# Swaps in a nanobody against a PqqD family chaperone

The target is a lasso peptide biosynthesis PqqD family chaperone from Streptomyces.

Target sequence: MTPLMAEQVSVVETEYGMVLLDERTGEYWQLTPSASTIVARLRDGGGVEEAVVALTRAFDVNEETARRDTLALVERLVQLQVMTR

Starting nanobody, numbered sequentially rather than by an antibody scheme: EVQLVESGGGLVQPGGSLTLSCAASGSTSSINVMAWYRQAPGKKRELVAGISREGYPLYMDSVKGRFTISRDNAKNSVYLQMNSLRAEDTAVYYCAAGVWEGYWVKLQYWGQGTLVTVSS

Folding the sequences together gives this model.
């Protein structure tokens, strides 16, 4: 099941990464470049494997590490109610 | 371990200008993003502007074009220049500082706030 951004979360692209703003709570997150890559792919409706491919192409990281980091980030964002599912 | 002290609040007429300052002390090397929030009476605290360690700003639409955020990393300070002030800008303004928490910068440190009143 592909996780989705929560409706109250706004995304702002910047030169150094993505910023997530929870308009319900006022919470603010500036993502690392790698986290921004993951969220960008998932935000566009891609799955975990599309995020893994994007990471391996953009950064010096293998598929196993990229998958582990992608899944960990998604789990954390769901816990924070920034993403659903 | 980080202390933030705001200054520069006060009473100003509509259309006027005011500069807020925030100085950080303590373990400041860990600070990445600095930001200004505000809270008007009866409202939730809201983001006004943020600025990265590298100096890249972010503004909410309600203040874009009127407010300018800047920082001086040598002084561990952040500033908010507020121009064309409106009654709706009346609020307590809070300085916040963020540190990396794995995949993102989390705003962890907050100042005590400085009151800005825009009234004729």
């Amino acid at each position: 099941m592909t996780p989705l951004m929560a409706e109250q979360v706004s995304v702002v692209e910047t030169e150094y990464g993505m910023v997530l703003l929870d308009e319900r709570t006022g919470e603010y997150w500036q993502l690392t470049p790698s986290a921004s890559t993951i969220v960008a792919r998932l935000r566009d409706g891609g799955g975990v494997e599309e995020a893994v491919v994007a990471l391996t192409r953009a950064f010096d990281v293998n598929e196993e590490t990229a998958r582990r980091d992608t899944l960990a980030l998604v789990e954390r964002l769901v816990q924070l109610q920034v993403m659903t599912r | 371990e980080v202390q933030l002290v705001e200054s520069g609040g006060g009473l100003v007429q509509p259309g006027g200008s005011l500069t807020l300052s925030c100085a950080a002390s303590g373990s400041t090397s860990s600070i990445n993003v600095m930001a200004w929030y505000r809270q008007a009476p009866g409202k939730k605290r809201e983001l006004v502007a943020g600025i990265s360690r590298e100096g890249y700003p972010l503004y909410m639409d309600s203040v874009k074009g009127r407010f300018t955020i800047s920082r001086d990393n040598a002084k561990n300070s952040v500033y908010l220049q507020m121009n064309s002030l409106r009654a709706e800008d009346t609020a307590v303004y809070y300085c916040a500082a963020g540190v990396w928490e794995g995949y993102w910068v989390k705003l962890q440190y907050w100042g005590q706030g400085t009151l800005v009143t825009v009234s004729s």

All structures here are computed models, and the binding outcomes are predictions drawn from them, not measurements.

## Candidate 1

Is predicted binding preserved when the binder carries Y103F and W104Y in CDR3?

Result: Preserved and improved. Binder Phe103 keeps the tyrosine's backbone hydrogen bond to target Thr32 and its packing against Ala35 and Leu73, and also reaches Ala72. Binder Tyr104 gives up the tryptophan's contacts with target Leu73 and Leu77 but hydrogen bonds to Arg76. A nonpolar ring may suit the first site and a hydroxyl the second, though neither swap is tested alone. Both carry forward.

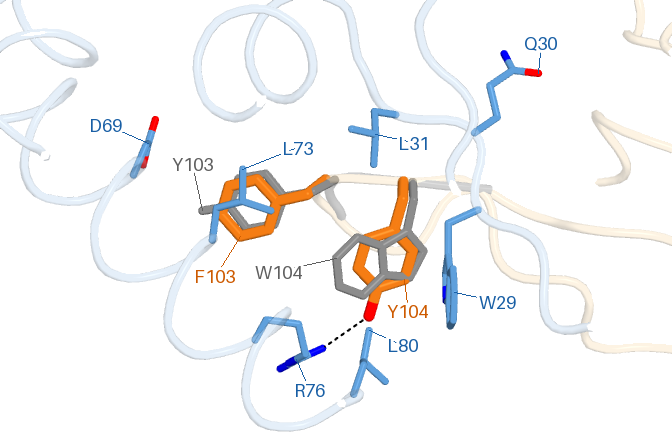
W104Y and Y103F, with old side chains gray, new ones orange, and target residues, including Trp29, Leu73 and Arg76, blue. The close-ups each come from a single predicted structure, whose polar contacts are dashed; the text follows the consensus of the predictions, so the two can differ.

## Candidate 2

What is the predicted verdict on S52N with F103N: tighter, looser or the same binding?

Result: Looser. In CDR2, binder Asn52 lies against target Tyr16 just as serine does. Binder Asn103 keeps the backbone bond and the contact with target Leu73 but loses Ala35 and Ala72. A small polar amide is probably a poor substitute for a ring on this nonpolar, helical surface.

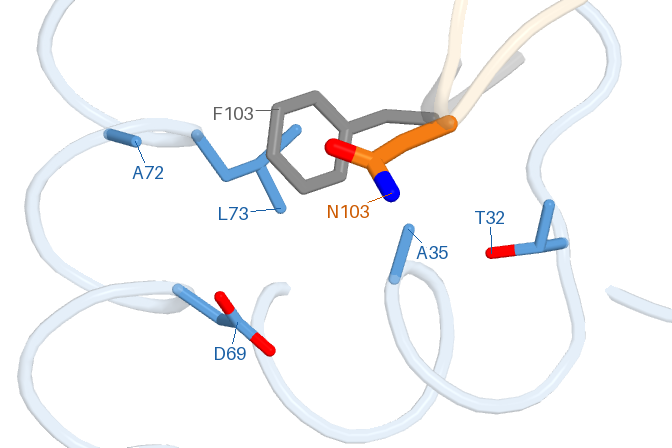
F103N beside target Thr32, Ala35, Ala72 and Leu73.

## Candidate 3

Relative to the best design so far, is the variant with Y56S and F103G predicted to bind more tightly or more loosely?

Result: Far more loosely. The swaps remove a CDR2 ring that rests on target Glu15 and Tyr16 and a CDR3 ring that covers Ala35, Ala72 and Leu73. The binder cannot be placed reliably, so lost packing is a plausible explanation with no new contacts to confirm it.

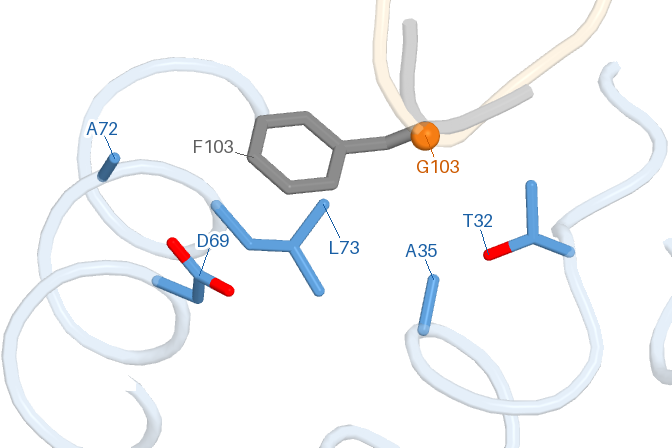
F103G with target Ala35, Ala72 and Leu73.

## Candidate 4

Is Y56S with L107P a predicted upgrade?

Result: No, a downgrade. Binder Ser56 still meets target Tyr16 but no longer reaches Glu15. In CDR3, Pro107 retains leucine's contact with target Tyr28, yet binder Tyr37, Leu58 and Val105 each lose some packing. The shorter serine, proline's constrained backbone, or both may unsettle the fit.

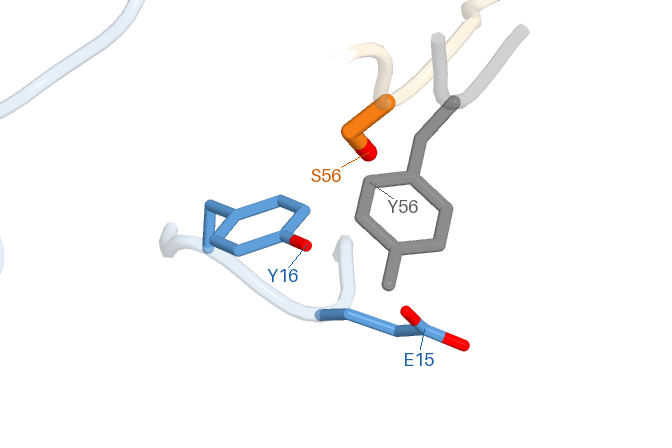
Y56S next to target Glu15 and Tyr16.

## Candidate 5

In the model, are N32D, Y56M, F103H and V105I together harmful or helpful?

Result: Very harmful, apparently. Beforehand, binder Asn32 in CDR1 grazes target Gln30, binder Val105 lies against that same residue, and the rings at 56 and 103 cover separate patches. Afterward, no dependable arrangement of the complex emerges, so contacts cannot show which swap does the damage.

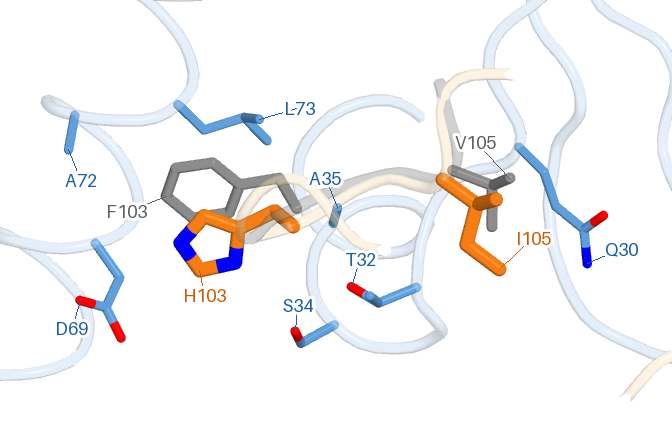
F103H and V105I near target Gln30, Thr32, Ala35 and Leu73.

## Candidate 6

Does the set Y56R, F103R, V105I and L107I improve predicted binding, or is it a liability?

Result: It is a major liability. Flexible, charged arginines replace both binder rings, while the isoleucines are milder changes at positions facing target Gln30 and Tyr28. A charge may be unwelcome beside target Ala35 and Leu73, but the binder's placement is too uncertain to check this.

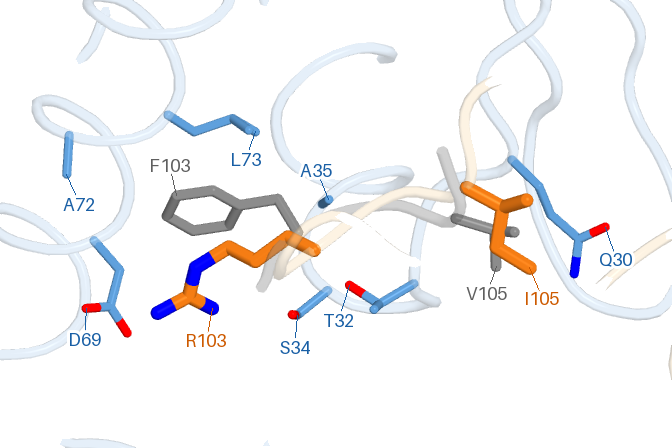
F103R and V105I with target Gln30, Ala35, Asp69 and Leu73.

## Candidate 7

Is binding expected to be preserved with Y56P and G102Y?

Result: No, it is sharply reduced. Binder Pro56 still touches target Glu15 and Tyr16. In CDR3, Tyr102 only skims target Thr32, as glycine does, along with Asp69, and binder Met60 loses target Leu21. These modest changes hardly explain the drop, although adding proline and removing glycine could both strain the loops.

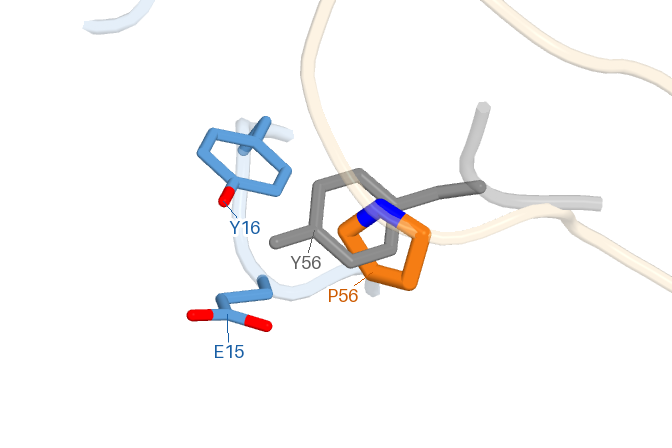
Y56P beside target Glu15 and Tyr16.

## Candidate 8

Do F103W and V105T make modelled binding tighter, looser or the same?

Result: Much tighter. Binder Trp103 meets the same target residues as phenylalanine, Ala35, Ala72 and Leu73, and its broader ring may cover them more fully. Binder Thr105 keeps valine's branched shape, packing and backbone bond with target Gln30, while its hydroxyl adds a hydrogen bond to that residue's backbone. The credit belongs to the pair, and both swaps join the best design so far.

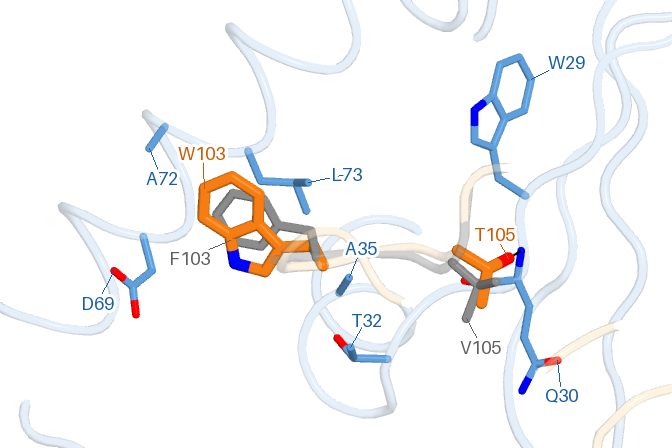
F103W and V105T among target Gln30, Thr32, Ala35, Ala72 and Leu73.

## Candidate 9

Compared with the best design so far, should N32L with V33H give a tighter or a looser binder in the model?

Result: Looser. Both swaps lie in CDR1. Binder Leu32 loses asparagine's faint contact with target Gln30, and binder His33 keeps target Tyr28 but drops valine's packing against Gln30. A compact nonpolar side chain at 33 may fit this spot better than a polar ring.

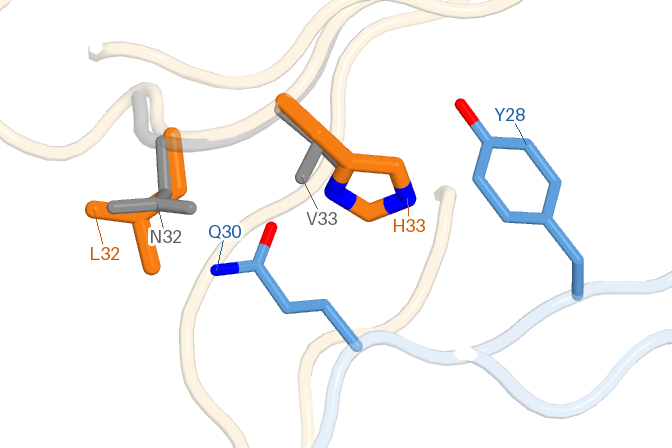
V33H and N32L with target Tyr28 and Gln30.

## Candidate 10

Do V33N, Y56S, Y104W and T105V add up to a predicted upgrade?

Result: No, a steep downgrade. Binder Asn33 only brushes target Tyr28 and Gln30, where valine packs, and binder Ser56 loses target Thr14. Binder Trp104 reaches more of the target's leucines but forfeits the hydrogen bond to Arg76, while binder Val105 lacks the hydroxyl that bonds to target Gln30. The extra nonpolar contact seems unable to offset the combined losses.

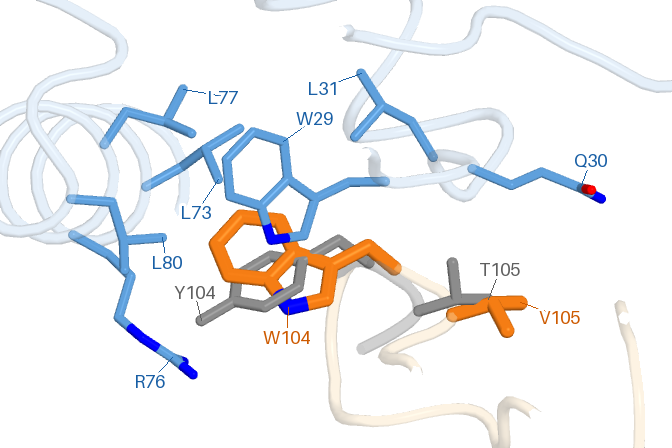
Y104W and T105V near target Trp29, Gln30, Arg76 and Leu80.

## Candidate 11

Is Y104F with T105V predicted to be harmful or helpful?

Result: Very harmful, apparently. Each swap takes away a binder hydroxyl while roughly preserving shape. Packing at both positions survives, but the side-chain hydrogen bonds to target Arg76 and the Gln30 backbone disappear. This suggests that at least one of those bonds matters considerably, without revealing which.

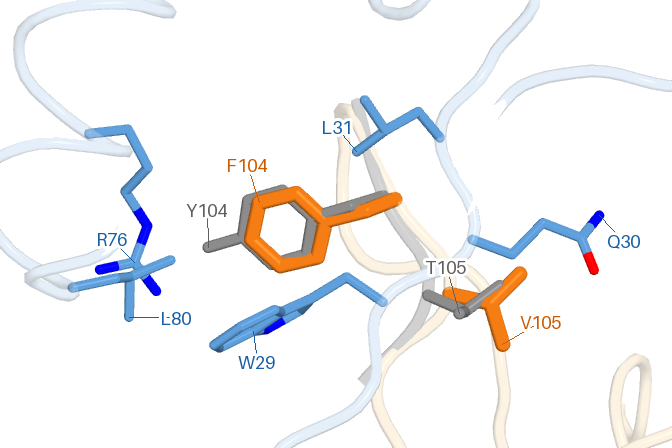
Y104F and T105V beside target Trp29, Gln30 and Arg76.

## Candidate 12

Does W103G with Y104F improve computed binding, or is it a liability?

Result: It is a serious liability. Binder Gly103 still bonds to target Thr32 through its backbone but has no side chain to cover Ala35, Ala72 and Leu73. Binder Phe104 again loses the hydrogen bond to target Arg76. Backbone pairing appears insufficient to make up for these side chains.

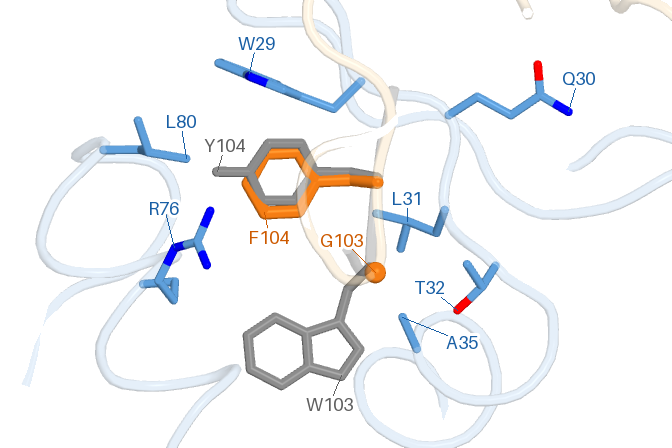
Y104F and W103G with target Trp29, Thr32, Ala35 and Arg76.

## Candidate 13

Is predicted binding preserved in the variant with G50S, S52N, Y56L and K106D?

Result: Preserved and improved. In CDR2, Ser50 packs against and hydrogen bonds to target Tyr28, which glycine scarcely reaches. Binder Asn52 now meets target Tyr16, and binder Leu56 keeps Tyr16 while trading target Thr14 for Glu15. In CDR3, Asp106 only grazes the target, Tyr104 loses its packing against target Arg76, and Thr105 loses its side-chain hydrogen bond. The CDR2 gains plausibly outweigh those losses, and all four swaps carry forward.

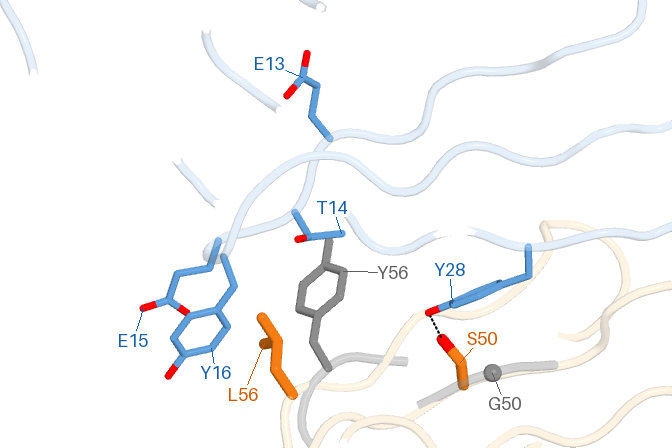
Y56L and G50S near target Thr14, Glu15, Tyr16 and Tyr28.

## Candidate 14

What verdict does the prediction give V33Q with W103N: tighter, looser or the same?

Result: Much looser. Binder Gln33 keeps valine's packing and adds hydrogen bonds to target Tyr28 and Gln30, and binder Thr105 regains its side-chain bond. Binder Asn103, however, loses target Ala72 and Leu73. The new polar contacts seem not to repay the missing ring, in line with the earlier candidate carrying asparagine at 103.

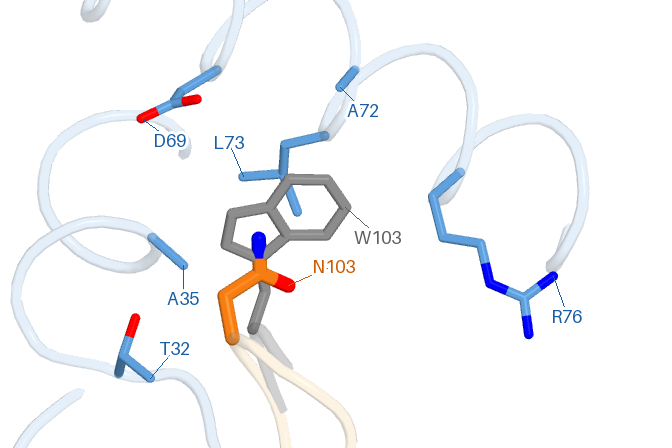
W103N beside target Ala35, Ala72 and Leu73.

## Candidate 15

Against the best design so far, is the variant with G102R and D106K expected to be a tighter or a looser binder?

Result: Tighter. Both CDR3 positions go from glancing contact to salt bridges: binder Arg102 pairs with target Asp69, and binder Lys106 pairs with target Glu27 while resting on Trp29. Binder Trp103 also trades target Ala72 for Asp69. Long positive side chains probably suit these acidic residues, although Lys106 has no steady contact just before candidate 13, so its role seems to depend on context. Both swaps are kept.

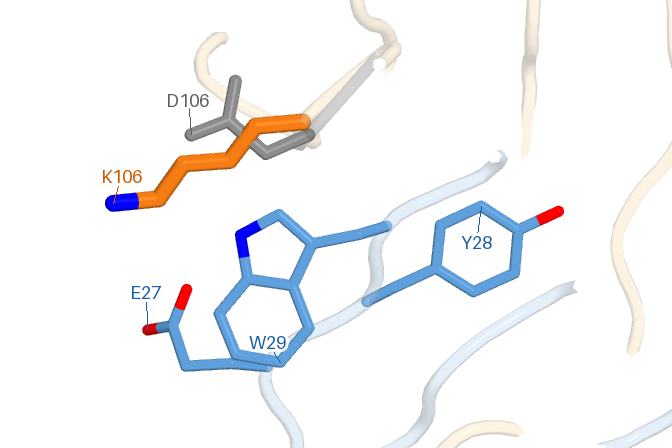
D106K with target Glu27, Tyr28 and Trp29.

## Candidate 16

Is the combination of V33N, L56S, T105V and L107F an upgrade in the model?

Result: No, a downgrade. Binder Asn33 replaces packing against target Tyr28 and Gln30 with hydrogen bonds. The other swapped positions keep their partners, but binder Tyr37 and Leu58 lose packing against target Gly26 and Val12, respectively. Polar groups must shed water to bond at an interface, so exchanging packing for hydrogen bonds may be a poor trade here.

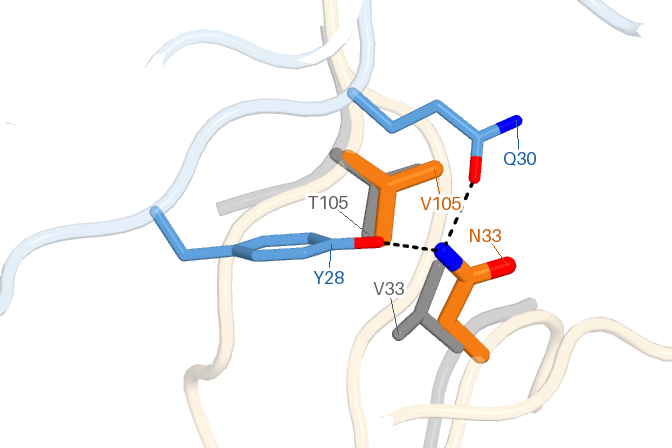
V33N and T105V next to target Tyr28 and Gln30.

## Candidate 17

Is N32D with L56I expected to harm or help binding?

Result: To harm it greatly, apparently. Binder Asp32 brushes target Gln30 as asparagine does, and binder Ile56 keeps target Tyr16 and adds Glu15. These local contacts do not explain the result. Binder Trp100 loses its packing against target Gln30 and Leu31, which hints at an indirect disturbance of CDR3.

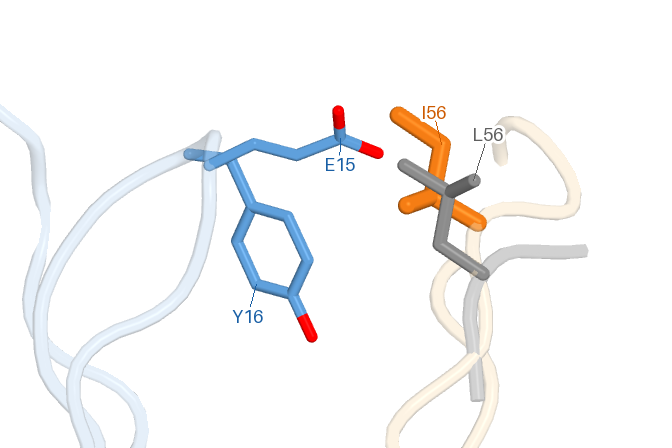
L56I beside target Glu15 and Tyr16.

## Candidate 18

Does L58V with T105N improve predicted binding, or is it a liability?

Result: It is a large liability. In CDR2, Leu58 reaches target Val12 and Val19, whereas the shorter Val58 meets only Thr14. Binder Asn105 retains the backbone bond to target Gln30. Leaving the valine patch uncovered is a likely cost, though a contribution from T105N cannot be excluded.

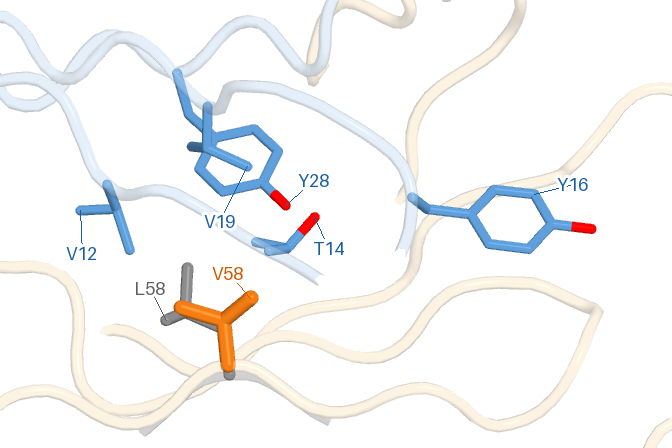
L58V among target Val12, Thr14 and Val19.

## The best design and what the target wants

Candidate 15 is the best overall, with a confidently modelled interface and far better predicted binding than the start. It carries G50S, S52N, Y56L, G102R, Y103W, W104Y and V105T, with position 106 back at lysine.

Final sequence: EVQLVESGGGLVQPGGSLTLSCAASGSTSSINVMAWYRQAPGKKRELVASINREGLPLYMDSVKGRFTISRDNAKNSVYLQMNSLRAEDTAVYYCAAGVWERWYTKLQYWGQGTLVTVSS

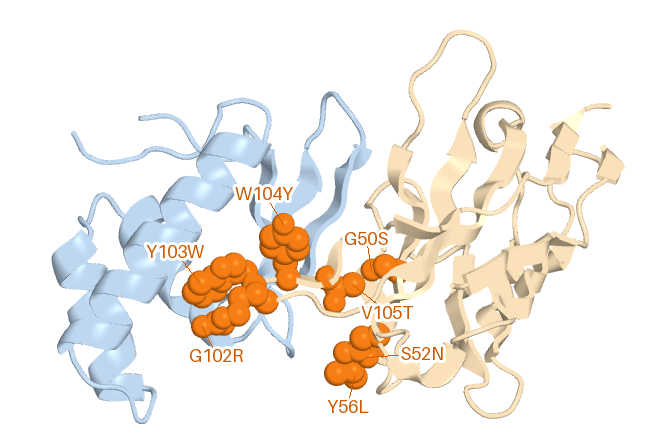
The final complex, with the target pale blue, the binder pale orange and side chains that differ from the start as orange spheres.

The predictions favor a CDR3 whose backbone pairs with target Gln30 and Thr32. They favor a large aromatic, preferably tryptophan, at binder 103 over target Ala35 and Leu73, and tyrosine at 104 to combine packing with a bond to target Arg76. Threonine is preferred at binder 105, although its side-chain bond comes and goes. Positive residues at 102 and 106 complement target Asp69 and Glu27, while binder Trp100 and Leu107 supply flanking packing.

Outside CDR3, the favored binder has Val33 and Ser50 against target Tyr28, Leu56 against target Tyr16, and Leu58 on the target's valine patch, supported by framework Tyr37, Lys44 and Leu47.

Because the swaps come in groups, the cautions are inferences. The predictions disfavor small or polar replacements at binder 103, loss of the hydroxyls at 104 and 105, polar residues at 33, aspartate at 32, serine at 56, a shorter side chain at 58, and proline at 56 or 107.